The site on the protein component of bacterial ribonuclease P posed a mixed chemical problem: aromatic and aliphatic side chains lay among lysines and arginines, so a binder had to meet nonpolar surface and positive charge within one footprint. All structures and binding outcomes described here were computational predictions, and none was measured.

Target sequence: MNAVSSQTFPKYLRLQNTLDFKRIFAHGYRENLEFIKIISLENSFEFPRLGIVAGKKNLPKAVLRTKFKRVLREIFRKNKHNLSSKDYIAISTKKIKDIGSSYSGKDFERFIEGIH

Starting minibinder, 92 residues: MSLIEEFIFLIKTKKYKELKKRIKEIDPNFLIDSLVSYYENRVLNGKPLTLEEIELLREFAYIAAEVSKNDFLFALSVGFEELEDEFKKRNQ

In the starting model, binder helix 5 ran across target Phe21, Phe25, Val53 and Ile91 and past the loop containing target Lys56. Helix 3 met target Thr18 and Lys22, and helix 4 reached target Lys57. Each step altered the working design, meaning the best design up to that point, and was judged against it. Residues below belong to the binder unless marked as the target's.

## Step 1: Positions 33, 62 and 82

Asp33Glu/Tyr62Glu/Glu82Met gave a poorer predicted binder. Glu33 kept the salt bridge to target Lys22, but Glu62 lost the tyrosine's contact with target Lys57. Position 82 exchanged its salt bridge to target Lys69 for packing against target Pro10 and Tyr12, and the binder shifted. The cost could not be assigned to one substitution.

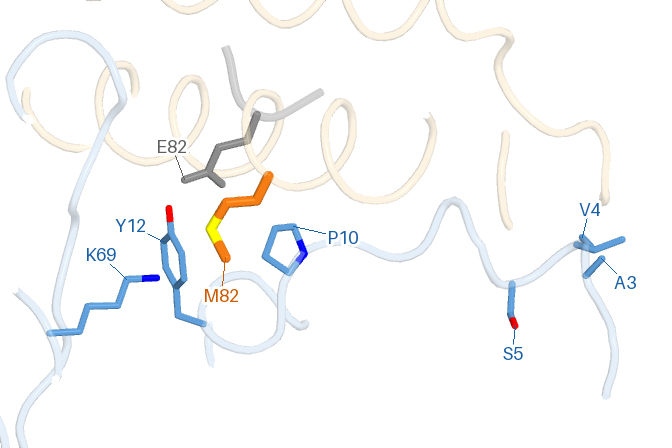
Glu82Met is shown with the old side chain in gray, the new one in orange, and target residues including Pro10, Tyr12 and Lys69 in blue. In every panel, a dashed line is a polar contact in that particular model; some don't hold up in repeat predictions, and the text doesn't count them.

## Step 2: Position 66

Glu66Phe was expected to hurt. The salt bridge to target Lys57 disappeared, the ring found no lasting partner, and the binder moved. A bulky nonpolar group may have been ill suited to this charged edge of the interface.

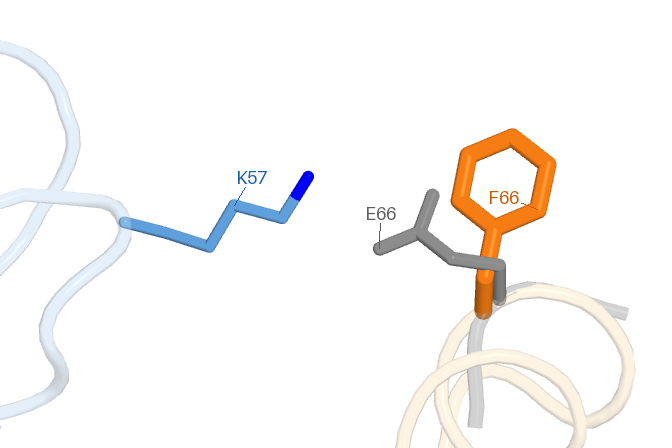
Glu66Phe is shown with target Lys57.

## Step 3: Positions 36, 39 and 81

The Val36Phe/Tyr39Trp/Glu81Asp variant was a poorer predicted binder. Phe36 retained contact with target Thr18 and added target Phe9 and Leu13, while Trp39 reached target Gln7, Thr8 and Phe9. Asp81 still hydrogen-bonded to the backbone of target Lys56. However, the repositioned binder brought Arg58 near that lysine, a possible source of repulsion. Broader aromatic contact was not enough to make the combination favorable.

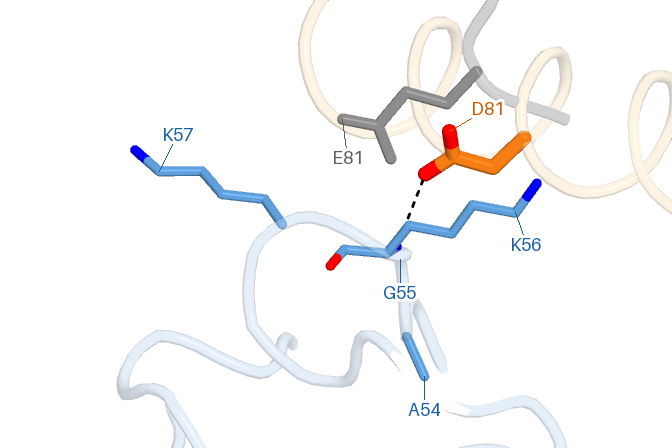
Glu81Asp appears beside the target loop from Ala54 to Lys57.

## Step 4: Position 81

On its own, Glu81Asp was also expected to hurt. Aspartate preserved both the packing and the backbone hydrogen bond with target Lys56, and Glu84 gained a salt bridge to that residue, so the contacts did not explain the decline. The binder did shift, perhaps because a side chain one methylene shorter had to reach the same backbone.

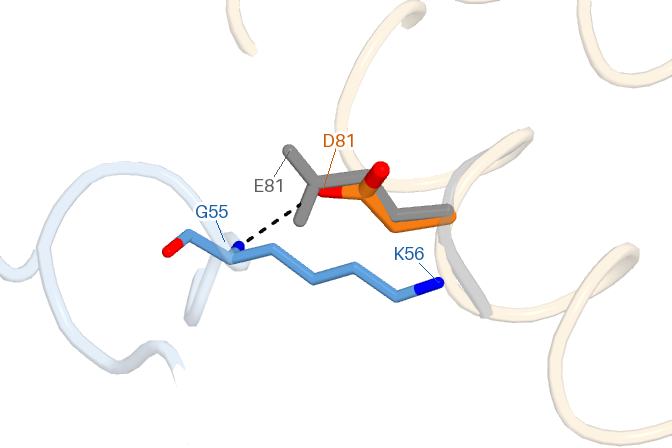
Glu81Asp is shown near target Gly55 and Lys56, with the old binder superimposed on the new pose.

## Step 5: Position 78

Val78Phe produced a far poorer predicted binder. Valine had rested against target Val53, Ala54 and Gly55, whereas the phenylalanine variant could not be placed reliably on the target. The helix probably lay too close to this stretch to admit an aromatic ring.

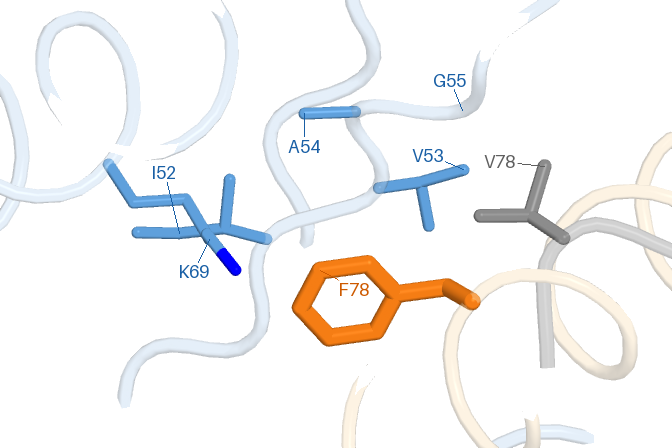
Val78Phe is drawn with target Ile52, Val53, Ala54, Gly55 and Lys69.

## Step 6: Position 79

Gly79Leu was expected to hurt greatly. Glycine had made no consistent target contact, yet with leucine the prediction yielded no dependable binding arrangement. Crowding by the branched side chain was one possibility, although the contacts offered no direct explanation.

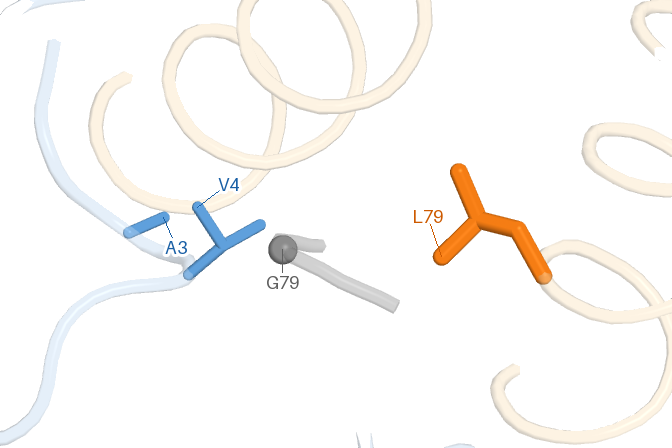
Gly79Leu is shown near target Ala3 and Val4, with the variant superimposed on the earlier design's pose.

## Step 7: Position 82

Glu82Asp left predicted binding about the same, and Glu82 was retained. The shorter acid lost the salt bridge to target Lys69 and formed nothing in its place. That pair apparently contributed little, as is common when water competes for exposed charges.

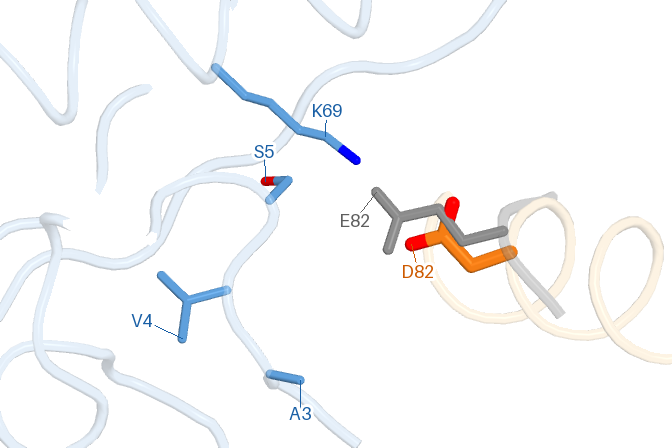
Glu82Asp appears with target Ala3, Val4, Ser5 and Lys69.

## Step 8: Position 66

Glu66Asn was expected neither to help nor to hurt, and was not adopted. The salt bridge to target Lys57 was lost, while a shift brought Tyr39 against target Phe9, Glu40 against target Leu15, and the Ala75 backbone into a hydrogen bond with target Tyr12. Either these contacts compensated or the bridge mattered little, suggesting that its loss did not fully account for step 2.

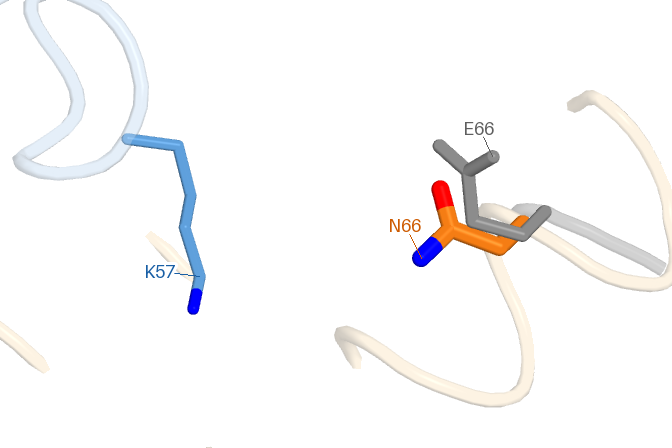
Glu66Asn is drawn alongside target Lys57.

## Step 9: Position 71

With Asp71Asn, the design became a poorer predicted binder. Asparagine stayed against target Phe25, but the salt bridges to target Arg30 and Lys37 were lost and the binder moved. Because the amide was nearly the same size as the acid, the result pointed to a need for negative charge here.

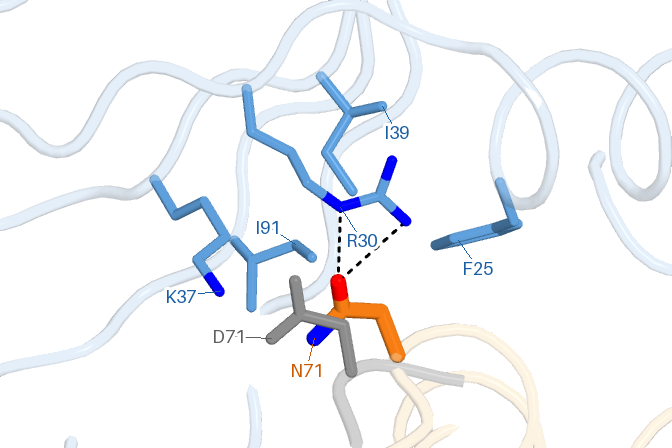
Asp71Asn is shown among target Phe25, Arg30, Lys37, Ile39 and Ile91.

## Step 10: Positions 33, 71 and 79

Asp33Tyr/Asp71Trp/Gly79Met was expected to hurt severely. In a shifted complex, Trp71 lay against target Phe25, Lys37 and Ile91, and Met79 reached target Leu13 and Phe21. Removing both aspartates, however, eliminated the salt bridges to target Lys22, Arg30 and Lys37. The added packing seemingly could not replace that charge pairing.

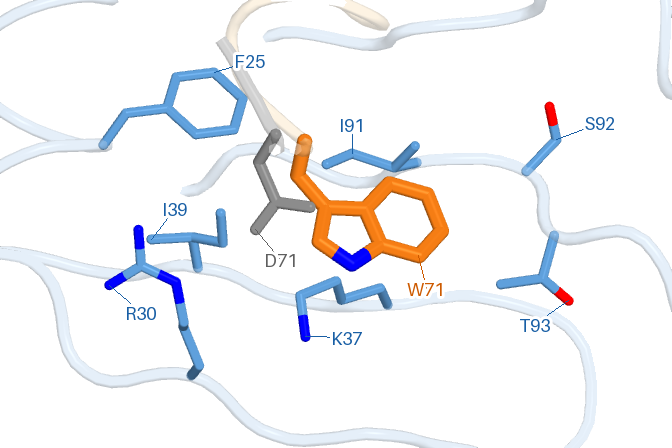
Asp71Trp is shown with target residues including Phe25, Arg30, Lys37 and Ile91.

## Step 11: Position 74

Phe74Tyr gave a better predicted binder, which replaced the starting sequence as the working design. Tyrosine covered target Val53 and Ile91, as phenylalanine had, and the binder settled into a different position. The hydroxyl may have suited the polar border of this nonpolar patch, but no new hydrogen bond appeared to explain the gain.

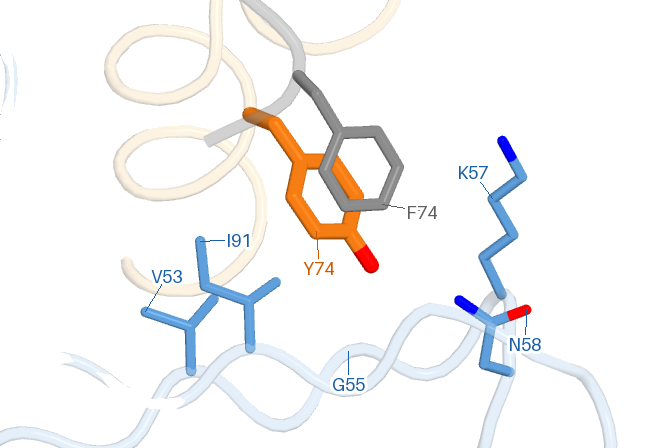
Phe74Tyr is drawn with target Val53, Gly55, Lys57, Asn58 and Ile91.

## Step 12: Positions 33, 74 and 87

Asp33Glu/Tyr74Glu/Phe87Leu was a poorer predicted binder than the new working design. Glu33 maintained the pairing with target Lys22, and position 87 had no regular target partner before or after. Glu74 lost contact with target Val53 and Ile91, making the exchange of a ring for a charge the likeliest cause, though it was not tested alone.

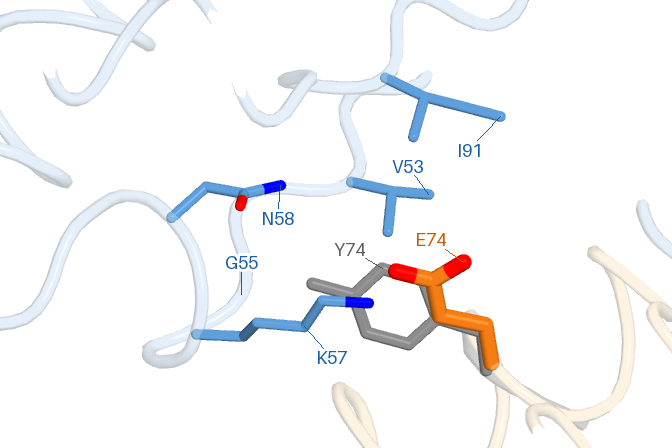
Tyr74Glu appears with target Val53, Gly55, Lys57, Asn58 and Ile91.

## Step 13: Position 79

Gly79Met made no appreciable difference to predicted binding, so glycine stayed. Glycine had only grazed target Leu13, and methionine formed no persistent contact. Size alone therefore seemed not to explain step 6. The flexible, unbranched methionine may have escaped crowding that leucine could not, although the two variants also differed at position 74.

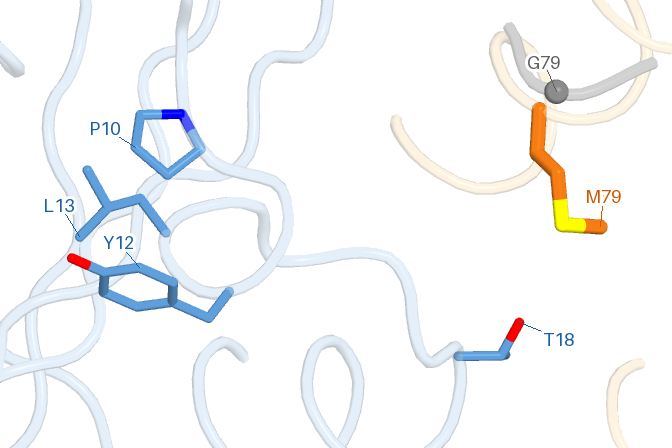
Gly79Met is shown with target Pro10, Tyr12, Leu13 and Thr18.

## Step 14: Positions 36, 39 and 40

Val36Ile/Tyr39Lys/Glu40Asp was expected to help, and all three substitutions entered the working design. As the binder shifted, the larger Ile36 kept contact with target Thr18 and extended to target Lys22. Positions 39 and 40, previously making little or no contact, both hydrogen-bonded to target Thr18, and Lys39 also lay against it. Helix 3 thus appeared better anchored, but the individual contributions were not separated.

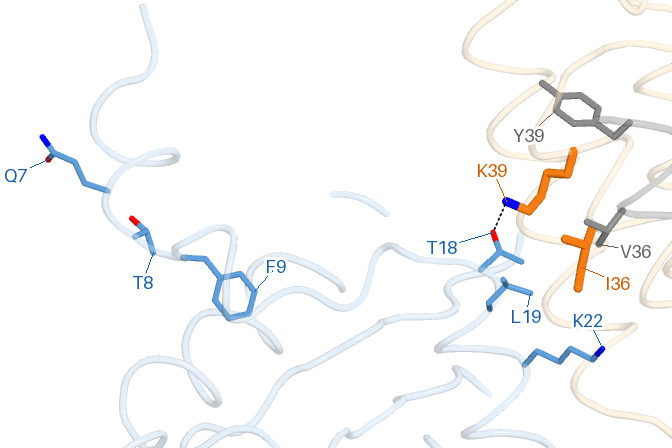
Val36Ile and Tyr39Lys are shown with target residues including Phe9, Thr18, Leu19 and Lys22.

## Step 15: Position 40

The Asp40Tyr variant was a comparable predicted binder and was not carried forward. Both hydrogen bonds to target Thr18 disappeared, as did the contact between Ile36 and target Lys22. This tolerance cautioned against attributing the gain in step 14 to those particular interactions.

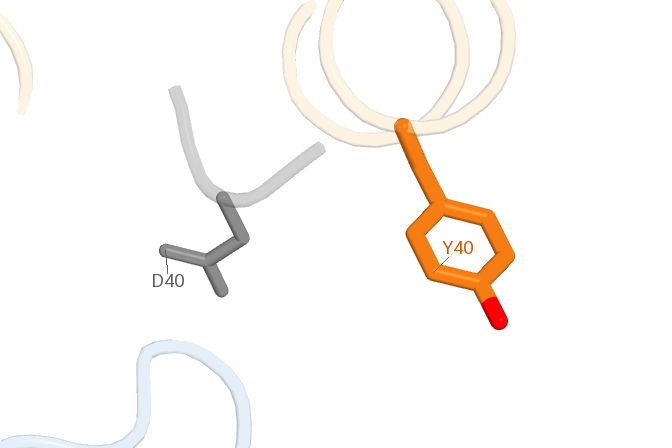
Asp40Tyr is shown with the old binder superimposed on the new pose and no target residue near enough to draw.

## Step 16: Positions 75, 81 and 85

Ala75Val/Glu81Gln/Asp85Trp yielded a much poorer predicted binder. Val75 remained against target Phe25 and Val53, and Gln81 hydrogen-bonded to the backbone of target Ala54 as well as Lys56. Trp85 touched target Ala62 but gave up the salt bridges to target Lys56 and Arg65. Although Glu84 now paired with target Lys56, the positive Arg58 also approached it. Removing two acids beside this basic region plausibly outweighed the new contacts.

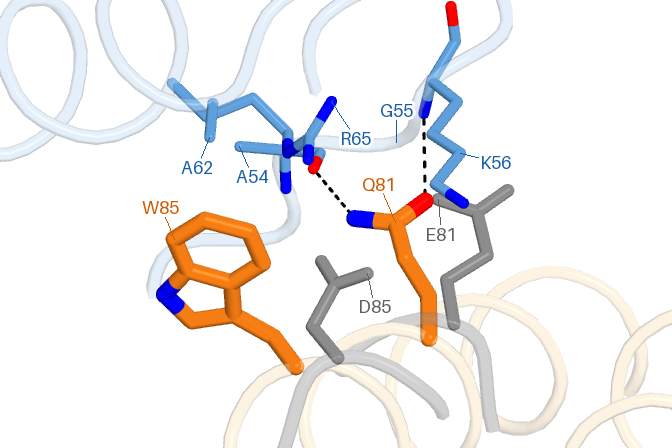
Glu81Gln and Asp85Trp appear with target Ala54, Gly55, Lys56, Ala62 and Arg65.

## Step 17: Positions 33, 36 and 74

Together, Asp33Gln/Ile36Glu/Tyr74Met were expected to hurt substantially. Glu36 took over the salt bridge to target Lys22 from position 33, but Met74 did not reproduce the ring's packing against target Val53 and Ile91. Lys39 also lost its hydrogen bond to target Thr18, Phe72 its contact with target Phe21, and Asp85 its bridge to target Arg65. As in step 12, the result was consistent with a need for an aromatic residue at position 74 without proving it.

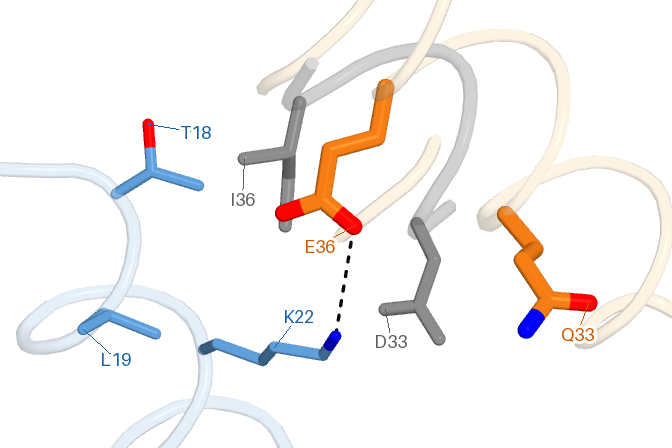
Ile36Glu and Asp33Gln are drawn with target Thr18, Leu19 and Lys22.

## Step 18: Positions 36, 62 and 78

Ile36Asn/Tyr62Asp/Val78Thr made the design a far poorer predicted binder. Each new residue formed a hydrogen bond: Asn36 to target Thr18, Asp62 to the backbone of target Lys56, and Thr78 to that of target Ala54. Yet the binder moved, separating Asp71 from target Arg30 and Tyr74 from target Ile91, and breaking the hydrogen bond from Glu81 to target Lys56. Polar groups must shed water to enter an interface, so the new bonds may have returned too little to cover these losses.

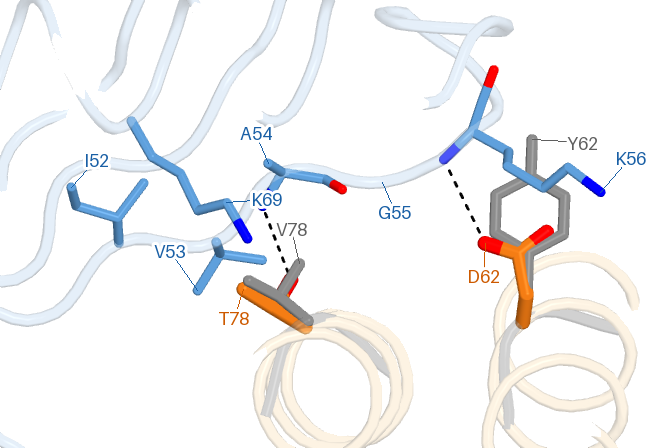
Val78Thr and Tyr62Asp are shown with target residues including Val53, Ala54 and Lys56, with the old binder superimposed on the new pose.

## Step 19: Position 66

Predicted binding was essentially unchanged by Glu66Asp, and the working design was kept. Glu66 by then only brushed target Lys57, and aspartate had no stable partner, so there was probably little to lose.

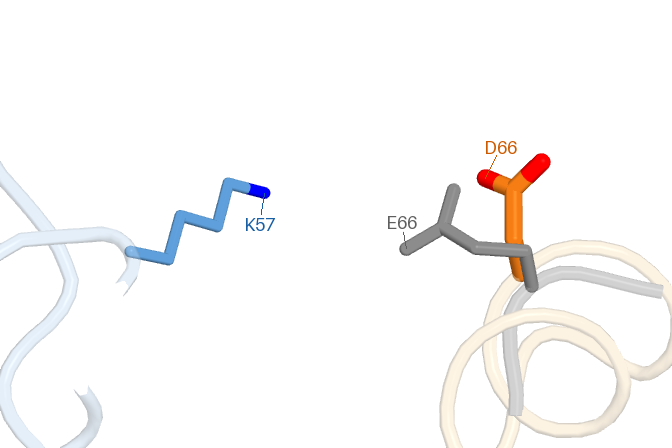
Glu66Asp is shown with target Lys57.

## The final design and the target's preferences

The best design carried Val36Ile/Tyr39Lys/Glu40Asp/Phe74Tyr, from steps 11 and 14. It was a far better predicted binder than the starting design, and its interface was modelled with confidence.

Final sequence: MSLIEEFIFLIKTKKYKELKKRIKEIDPNFLIDSLISYKDNRVLNGKPLTLEEIELLREFAYIAAEVSKNDFLYALSVGFEELEDEFKKRNQ

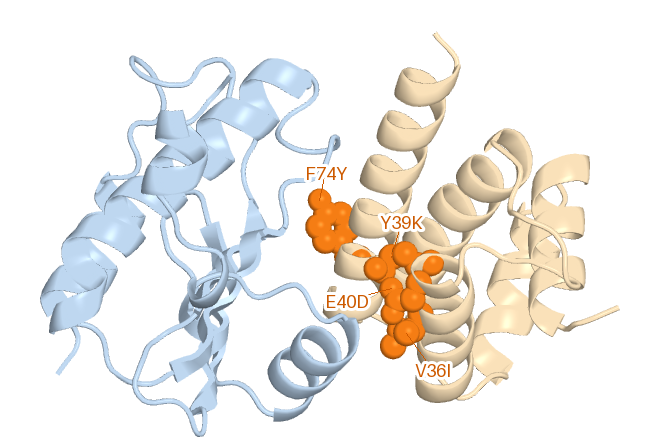
The whole final complex is shown with the target in pale blue, the binder in pale orange, and side chains that differ from the start as orange spheres.

The predictions favored a nonpolar center on helix 5 with acids at either end. Position 74 did best with an aromatic ring over target Val53 and Ile91, tyrosine ahead of phenylalanine, and position 78 with compact valine. Phe72 and Ala75 covered target Phe25, although neither was varied alone. Among the acids, the clearest preferences were for the charge of Asp71, facing target Arg30 and Lys37, and the length of Glu81, reaching the backbone of target Lys56. Support for Asp85, beside target Lys56 and Arg65, came only from combined substitutions.

On helix 3, the predictions favored Ile36, Lys39 and Asp40 as a group around target Thr18, with Asp33 pairing with target Lys22. Positions 40, 66, 79 and 82 tolerated some changes. The substitutions to avoid were phenylalanine at 66 or 78, leucine at 79, neutralization of Asp71, shortening of Glu81 and, probably, removal of the ring at 74. Extra packing or hydrogen bonds were not expected to help when they came at the expense of the nonpolar center or the main charge pairs flanking it.